The target is the AlpA family phage regulatory protein from Pseudomonas.

Target sequence: MNASDWDLSRYDPAATLIRINQVMALTGIGRATVYKLMNQSESGFPQAVKLTNSNARGAPVAWVLAEVLNWNRARIATRNEVAA

Starting minibinder sequence: MPTLDQLVDIAADEAYAIGDKILEAIEASGKVSSKDLEQSSQEVFELIQDIKKELKAIVKELQ

This is the structural model for those sequences.
């Protein structure tokens, strides 16, 4: 395996952390909506993981890839429920 | 008829929307780096979350 092919071999969604820009790209929602959904318990949107021990505002956070993808699947399933 | 708790949720939702519009305008200006924008955006939304928590605590004290 060479360096240019790496990322596919490291693709374990349960152990992969992604940042806000990747969350936005995978879900199609904006920054504000990510934070809004995190604070709406009924949304089922995944909680962020702290990347450091700091509690300071703005300390780096990330999301578990598998959880984001599962949320996407749940949203796709809702499309069928909206149909009359 | 919304409860006081529900009114806090509605207000927080409006604050998220306003923050998003302002941050989009700042991004479109091209005057702030992507890294600085990401940092500032996180700080803004975390501030809104903290204020929401404080308001929820006040509502609970009024009951």
């Amino acid at each position: 395996m060479n360096a240019s092919d790496w990322d596919l071999s490291r693709y374990d969604p349960a152990a992969t952390l992604i940042r806000i820009n990747q969350v936005m790209a995978l879900t199609g929602i904006g920054r504000a909506t990510v934070y809004k959904l995190m604070n709406q318990s009924e949304s089922g949107f995944p909680q962020a993981v702290k990347l450091t021990n700091s509690n300071a505002r703005g300390a780096p956070v990330a999301w578990v890839l598998a959880e984001v993808l599962n949320w996407n699947r749940a949203r796709i399933a809702t499309r069928n429920e909206v149909a009359a | 008829m919304p409860t006081l708790d529900q009114l806090v949720d509605i207000a927080a939702d409006e604050a998220y929307a306003i923050g998003d519009k302002i941050l989009e305008a700042i991004e479109a200006s091209g005057k702030v780096s992507s890294k600085d924008l990401e940092q500032s955006s996180q700080e803004v939304f975390e501030l809104i979350q903290d204020i929401k928590k404080e308001l929820k605590a006040i509502v609970k004290e009024l009951q």

Every structure and effect described here is a computational prediction, with no experimental confirmation.

## Step 1: position 46

Changing binder glutamate 46 to arginine gives a variant that looks, in prediction, like a worse binder than the starting design. Glu46, on the binder's second helix, lies against target Arg57 and hydrogen bonds to the backbone of target Gly58. With arginine there is no reliable placement from which to read new contacts. A positive charge beside Arg57 is a plausible source of repulsion. The starting design stays.

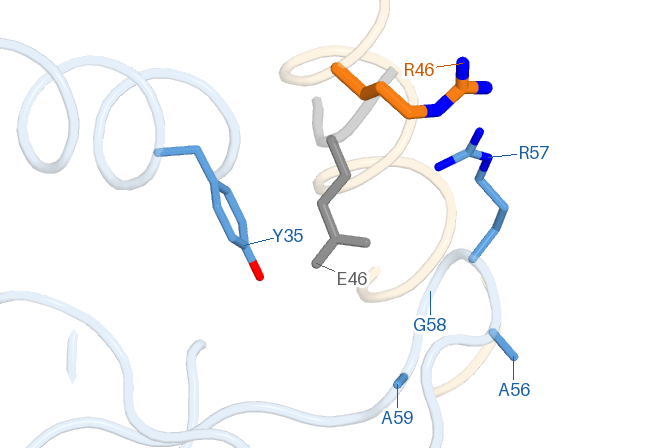
Glutamate 46 to arginine, with the old side chain in gray, the new one in orange, and target residues including Tyr35, Arg57 and Gly58 in blue. These views use one predicted model apiece and draw its polar contacts as dashes; some don't hold up in repeat predictions, and the text doesn't count them.

## Step 2: position 49

Predicted binding after changing glutamine 49 to glycine is far better than that of the starting design. Gln49, on the second helix, rests against target Asn39. Glycine hardly reaches that residue, but binder Lys53 gains a hydrogen bond to it. Glycine usually costs helix stability, so the gain suggests that clearing space here lets Asn39 settle more favorably against the binder. Gly49 is carried forward.

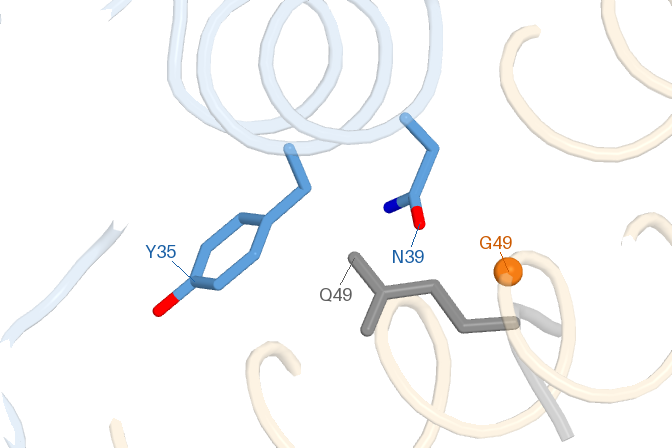
Glutamine 49 to glycine, with target Tyr35 and Asn39.

## Step 3: position 46

Changing glutamate 46 to glutamine is predicted to disfavor complex formation relative to the best design so far. Gln46 keeps the contact with target Arg57 and adds target Tyr35, but gives up the hydrogen bond to the target's Gly58 backbone. Binder Gln42 trades its Gly58 contact for a hydrogen bond to the Arg57 backbone, binder Ser41 meets target Arg31, and binder Lys53 loses its bond to target Asn39. Removing the charge while keeping a polar group may bring too little in return. Glu46 stays.

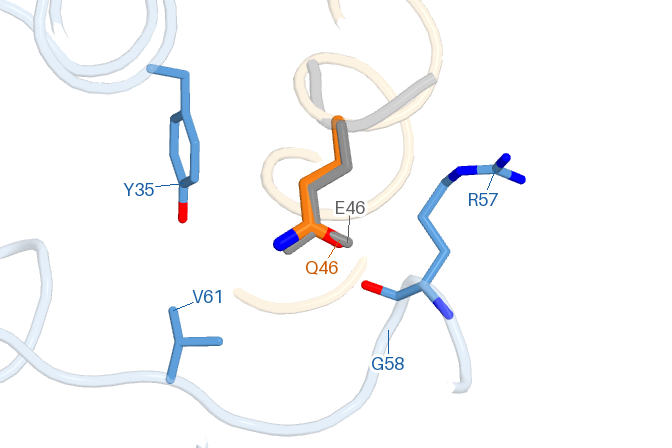
Glutamate 46 to glutamine, with target Tyr35, Arg57, Gly58 and Val61.

## Step 4: position 43

With glutamate 43 changed to aspartate, the binder is expected to fall far behind the best design so far. Glu43, on the second helix, lies along target Arg57, whereas Asp43 hydrogen bonds to the backbone of target Gly58. Binder Gln39 loses contact with Gly58, and binder Lys53 no longer bonds to target Asn39. Both side chains are acidic, so the missing methylene and its reach probably matter. The edit is dropped.

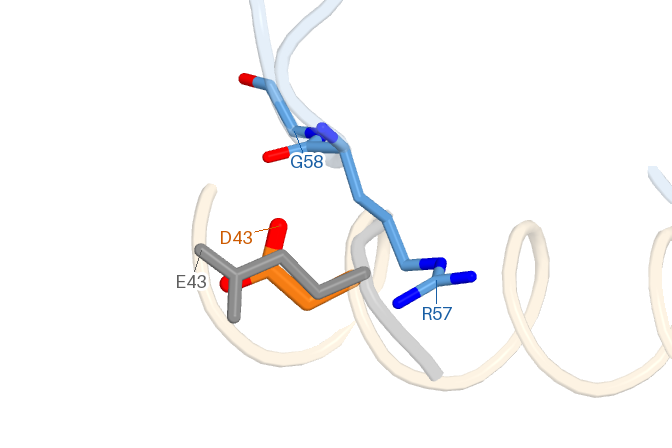
Glutamate 43 to aspartate, with target Arg57 and Gly58.

## Step 5: position 23

With leucine 23 changed to phenylalanine, the modelled binder outperforms the best design so far. Neither side chain at this first-helix position makes a lasting contact with the target, so the contacts do not explain the gain. The larger ring might improve packing within the binder, though that is conjecture. Phe23 is carried forward with Gly49.

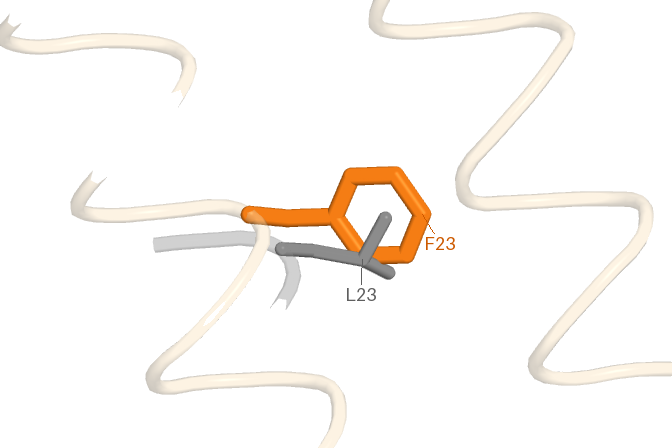
Leucine 23 to phenylalanine, with no target residue near enough to be drawn.

## Step 6: position 13

The aspartate 13 to leucine variant looks, in prediction, like neither a better nor a worse binder than the best design so far. Asp13, on the first helix, forms a salt bridge with target Lys36. Leucine replaces this with nonpolar contact to the same lysine, and binder Lys52 gains a hydrogen bond to target Asn39. Lysine has both a charged tip and a hydrocarbon stem, which may be why either partner serves. Asp13 stays.

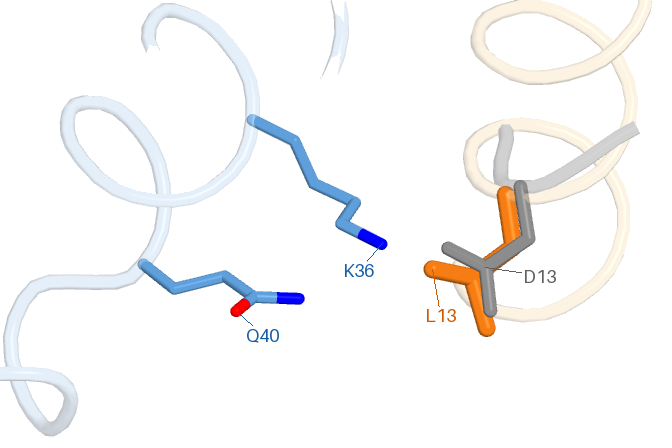
Aspartate 13 to leucine, with target Lys36 and Gln40.

## Step 7: positions 46 and 53

Computed binding after changing glutamate 46 to leucine and lysine 53 to asparagine is better than that of the best design so far. Leu46 sits against target Tyr35 and Arg57, without glutamate's hydrogen bond to target Gly58. Further along the second helix, Asn53 bonds to target Asn39 as lysine did. Binder Gln42 gains a hydrogen bond to the Arg57 backbone and a contact with target Val61, while binder Glu43 takes over its contact with Gly58.

Leucine touches the same target residues that glutamine did in step 3, and a nonpolar side chain may better suit the tyrosine ring and arginine stem. The edits arrive together, however, so neither can be credited alone. Both are carried forward.

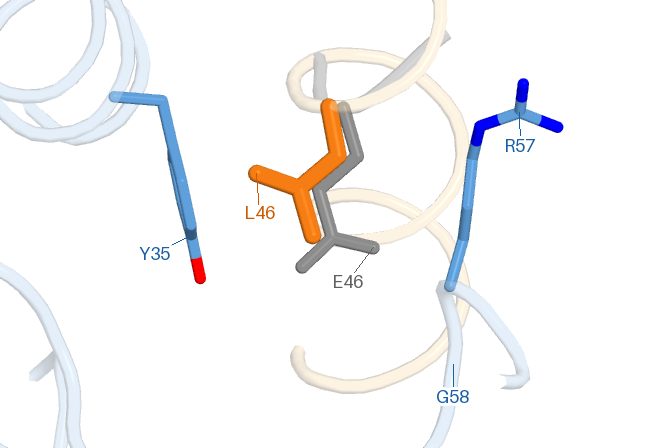
Glutamate 46 to leucine, with target Tyr35, Arg57 and Gly58.

## Step 8: position 16

Changing tyrosine 16 to tryptophan is predicted to leave complex formation essentially unaffected. Tyr16, on the first helix, leans on target Lys36. The larger ring keeps that contact and extends to target Asn39, which also gains hydrogen bonds with binder Lys52 and the binder's Gly49 backbone. These additions bring no evident benefit, perhaps because the new bonds only replace bonds to water. Tyr16 stays.

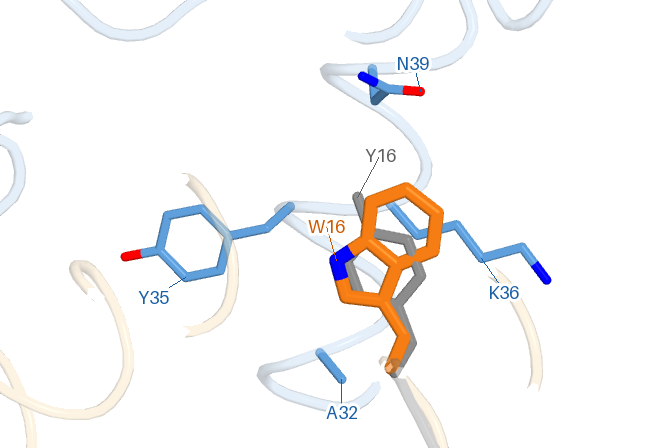
Tyrosine 16 to tryptophan, with target Ala32, Tyr35, Lys36 and Asn39.

## Step 9: position 42

With glutamine 42 changed to lysine, the binder is expected to underperform the best design so far. Gln42, on the second helix, fits against target Tyr35 and Val61 and hydrogen bonds to the target backbone at Arg57 and Ala59. Lysine keeps all of these, and binder Ser41 gains packing against target Arg31, so the contacts alone do not explain the loss. A partly buried positive charge near Arg57 could be responsible. Gln42 stays.

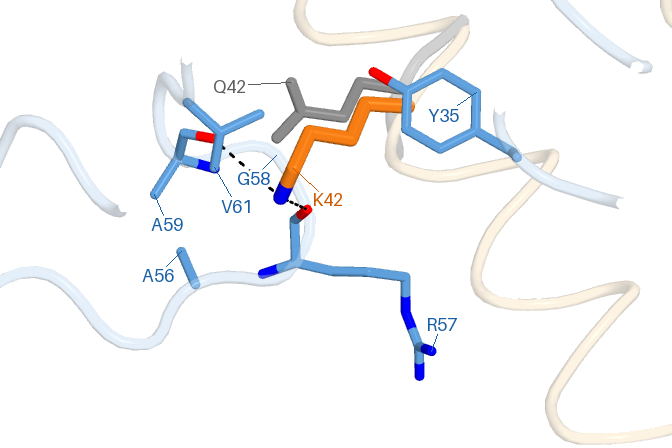
Glutamine 42 to lysine, with target residues including Tyr35, Arg57, Ala59 and Val61.

## Step 10: positions 27 and 46

With glutamate 27 changed to glutamine and leucine 46 to phenylalanine, the modelled binder roughly matches the best design so far. Position 27, on the first helix, only grazes target Arg31 in either form. Phe46 keeps leucine's contacts with target Tyr35 and Arg57 and also reaches target Met38 and Val61. This patch appears to have room for a larger hydrophobic group, but the pair brings no net gain and neither edit is kept.

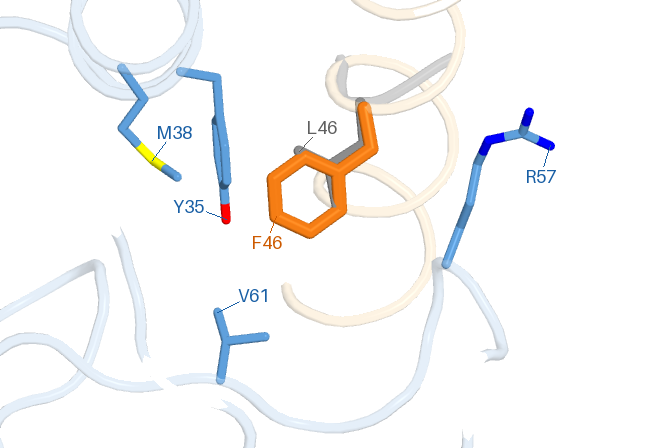
Leucine 46 to phenylalanine, with target Tyr35, Met38, Arg57 and Val61.

## Step 11: position 47

The leucine 47 to methionine variant is predicted to bind about as well as the best design so far. Both side chains rest against target Arg57 from the second helix, and the variant adds a hydrogen bond between the binder's Gly49 backbone and target Asn39. Two nonpolar residues of similar size probably cover the arginine stem about equally. Leu47 stays.

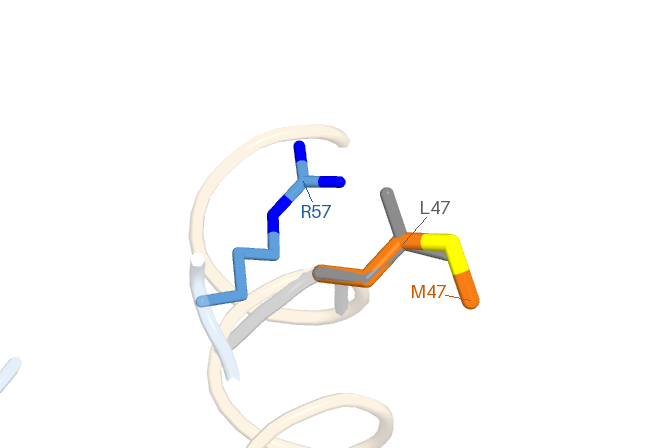
Leucine 47 to methionine, with target Arg57.

## Step 12: position 27

Computed binding after changing glutamate 27 to glutamine alone is on par with that of the best design so far. Either residue only brushes target Arg31. Glu27 forms a salt bridge with that arginine in the starting design, but its charge seems to matter little in the present one. The result also suggests that Phe46 in step 10 is close to neutral by itself. Glu27 stays.

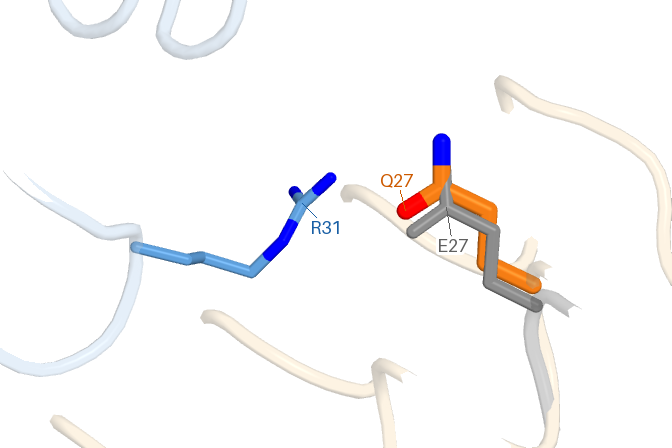
Glutamate 27 to glutamine, with target Arg31.

## Step 13: position 5

Changing aspartate 5 to serine is predicted to make little difference to complex formation. The position lies near the start of the first helix, and neither residue holds a contact with the target. An exchange of small polar side chains away from the interface plausibly goes unnoticed there. Asp5 stays.

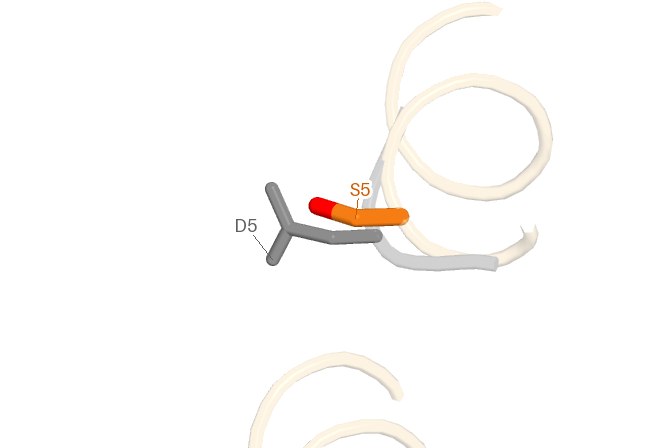
Aspartate 5 to serine, with no target residue close enough to appear.

## Step 14: position 37

With leucine 37 changed to phenylalanine, the binder is expected to track the best design so far closely. Leu37, early in the second helix, lies against target Arg31, and phenylalanine does the same. The binder's Gly49 backbone again picks up a hydrogen bond to target Asn39. The ring finds no new partner, so leucine seems to supply enough nonpolar surface already. Leu37 stays.

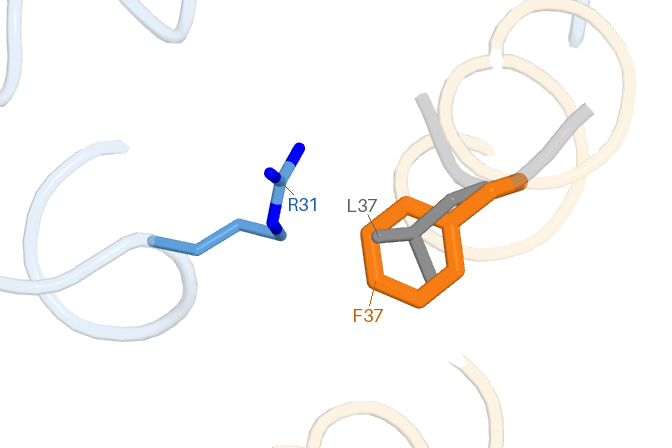
Leucine 37 to phenylalanine, with target Arg31.

## Step 15: position 42

With glutamine 42 changed to methionine, the modelled binder underperforms the best design so far. Methionine preserves the contacts with target Tyr35 and Val61 but loses the hydrogen bonds to the target backbone at Arg57 and Ala59. Together with the lysine result, this suggests that the site wants a side chain that is both uncharged and able to hydrogen bond. Gln42 stays.

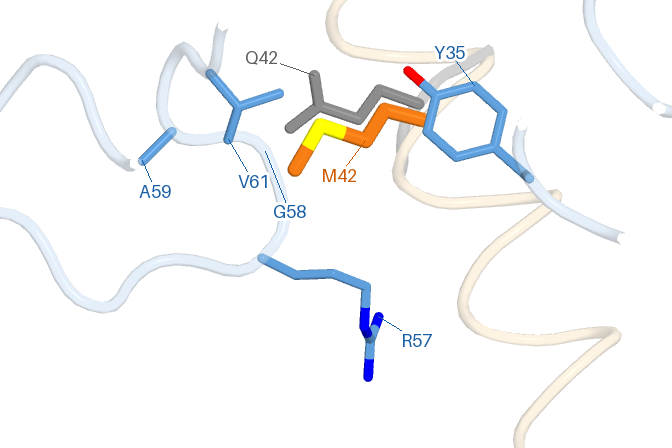
Glutamine 42 to methionine, with target Tyr35, Arg57, Gly58, Ala59 and Val61.

## Step 16: position 20

The aspartate 20 to methionine variant looks, in prediction, about as good a binder as the best design so far. Asp20, on the first helix, touches target Ala32 and hydrogen bonds to its backbone. Methionine keeps only the packing. Either that bond contributes little, or nonpolar contact with the alanine makes up for it. Asp20 stays.

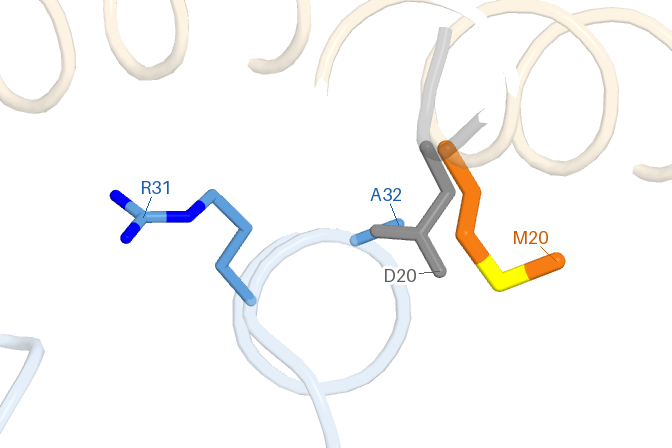
Aspartate 20 to methionine, with target Arg31 and Ala32.

## Step 17: position 27

Predicted binding after changing glutamate 27 to methionine is on par with that of the best design so far. Glutamate's marginal contact with target Arg31 disappears, and binder Leu37 also loses touch with that arginine. Neither contact appears essential in this design. Glu27 stays.

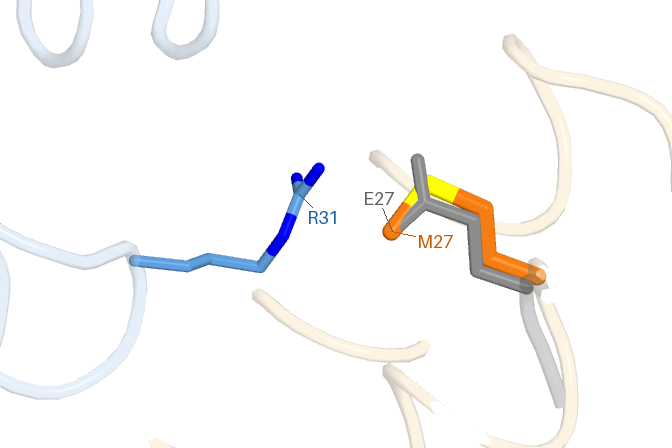
Glutamate 27 to methionine, with target Arg31.

## The resulting design

The best design overall is the one from step 7, which is predicted to bind far better than the start. It carries leucine 23 to phenylalanine, glutamate 46 to leucine, glutamine 49 to glycine and lysine 53 to asparagine.

Final sequence: MPTLDQLVDIAADEAYAIGDKIFEAIEASGKVSSKDLEQSSQEVFLLIGDIKNELKAIVKELQ

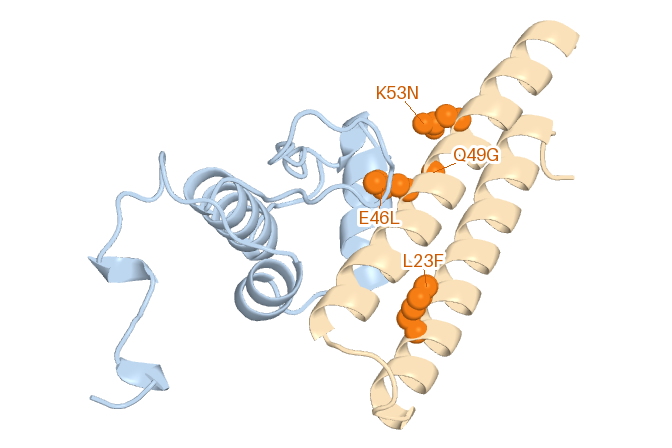
The whole final complex, with the target in pale blue, the binder in pale orange, and side chains that differ from the start as orange spheres.

## What the target wants

The predictions favor a binder whose second helix lies across target Tyr35 and the target loop from Arg57 to Val61. Binder position 42 does best with glutamine, a neutral amide that bonds to the loop backbone, and position 43 favors the length of glutamate. Position 46 accommodates leucine or phenylalanine, both assessed only alongside Asn53, and position 47 takes leucine or methionine. Facing target Asn39, glycine is strongly favored over glutamine at binder position 49, with a hydrogen bonding partner at 53. Binder Phe23 is favored without steadily touching the target.

Other modelled contacts are never varied, so their importance is untested. Binder Phe45 covers target Arg31, Ala32 and Tyr35, and binder Ser41 hydrogen bonds to Arg31. Binder Glu38 and Asp50 form salt bridges with target Arg19 and Arg57, respectively. Binder positions 5, 13, 16, 20, 27 and 37 tolerate the replacements tried without gaining from them.

The predictions argue against a positive charge at binder position 42 or 46, near target Arg57, and against methionine at 42, aspartate at 43 and glutamine at 46. They also give little reason to pursue extra contacts for their own sake, since a larger ring at binder position 16 and further hydrogen bonds to target Asn39 leave expected binding about the same.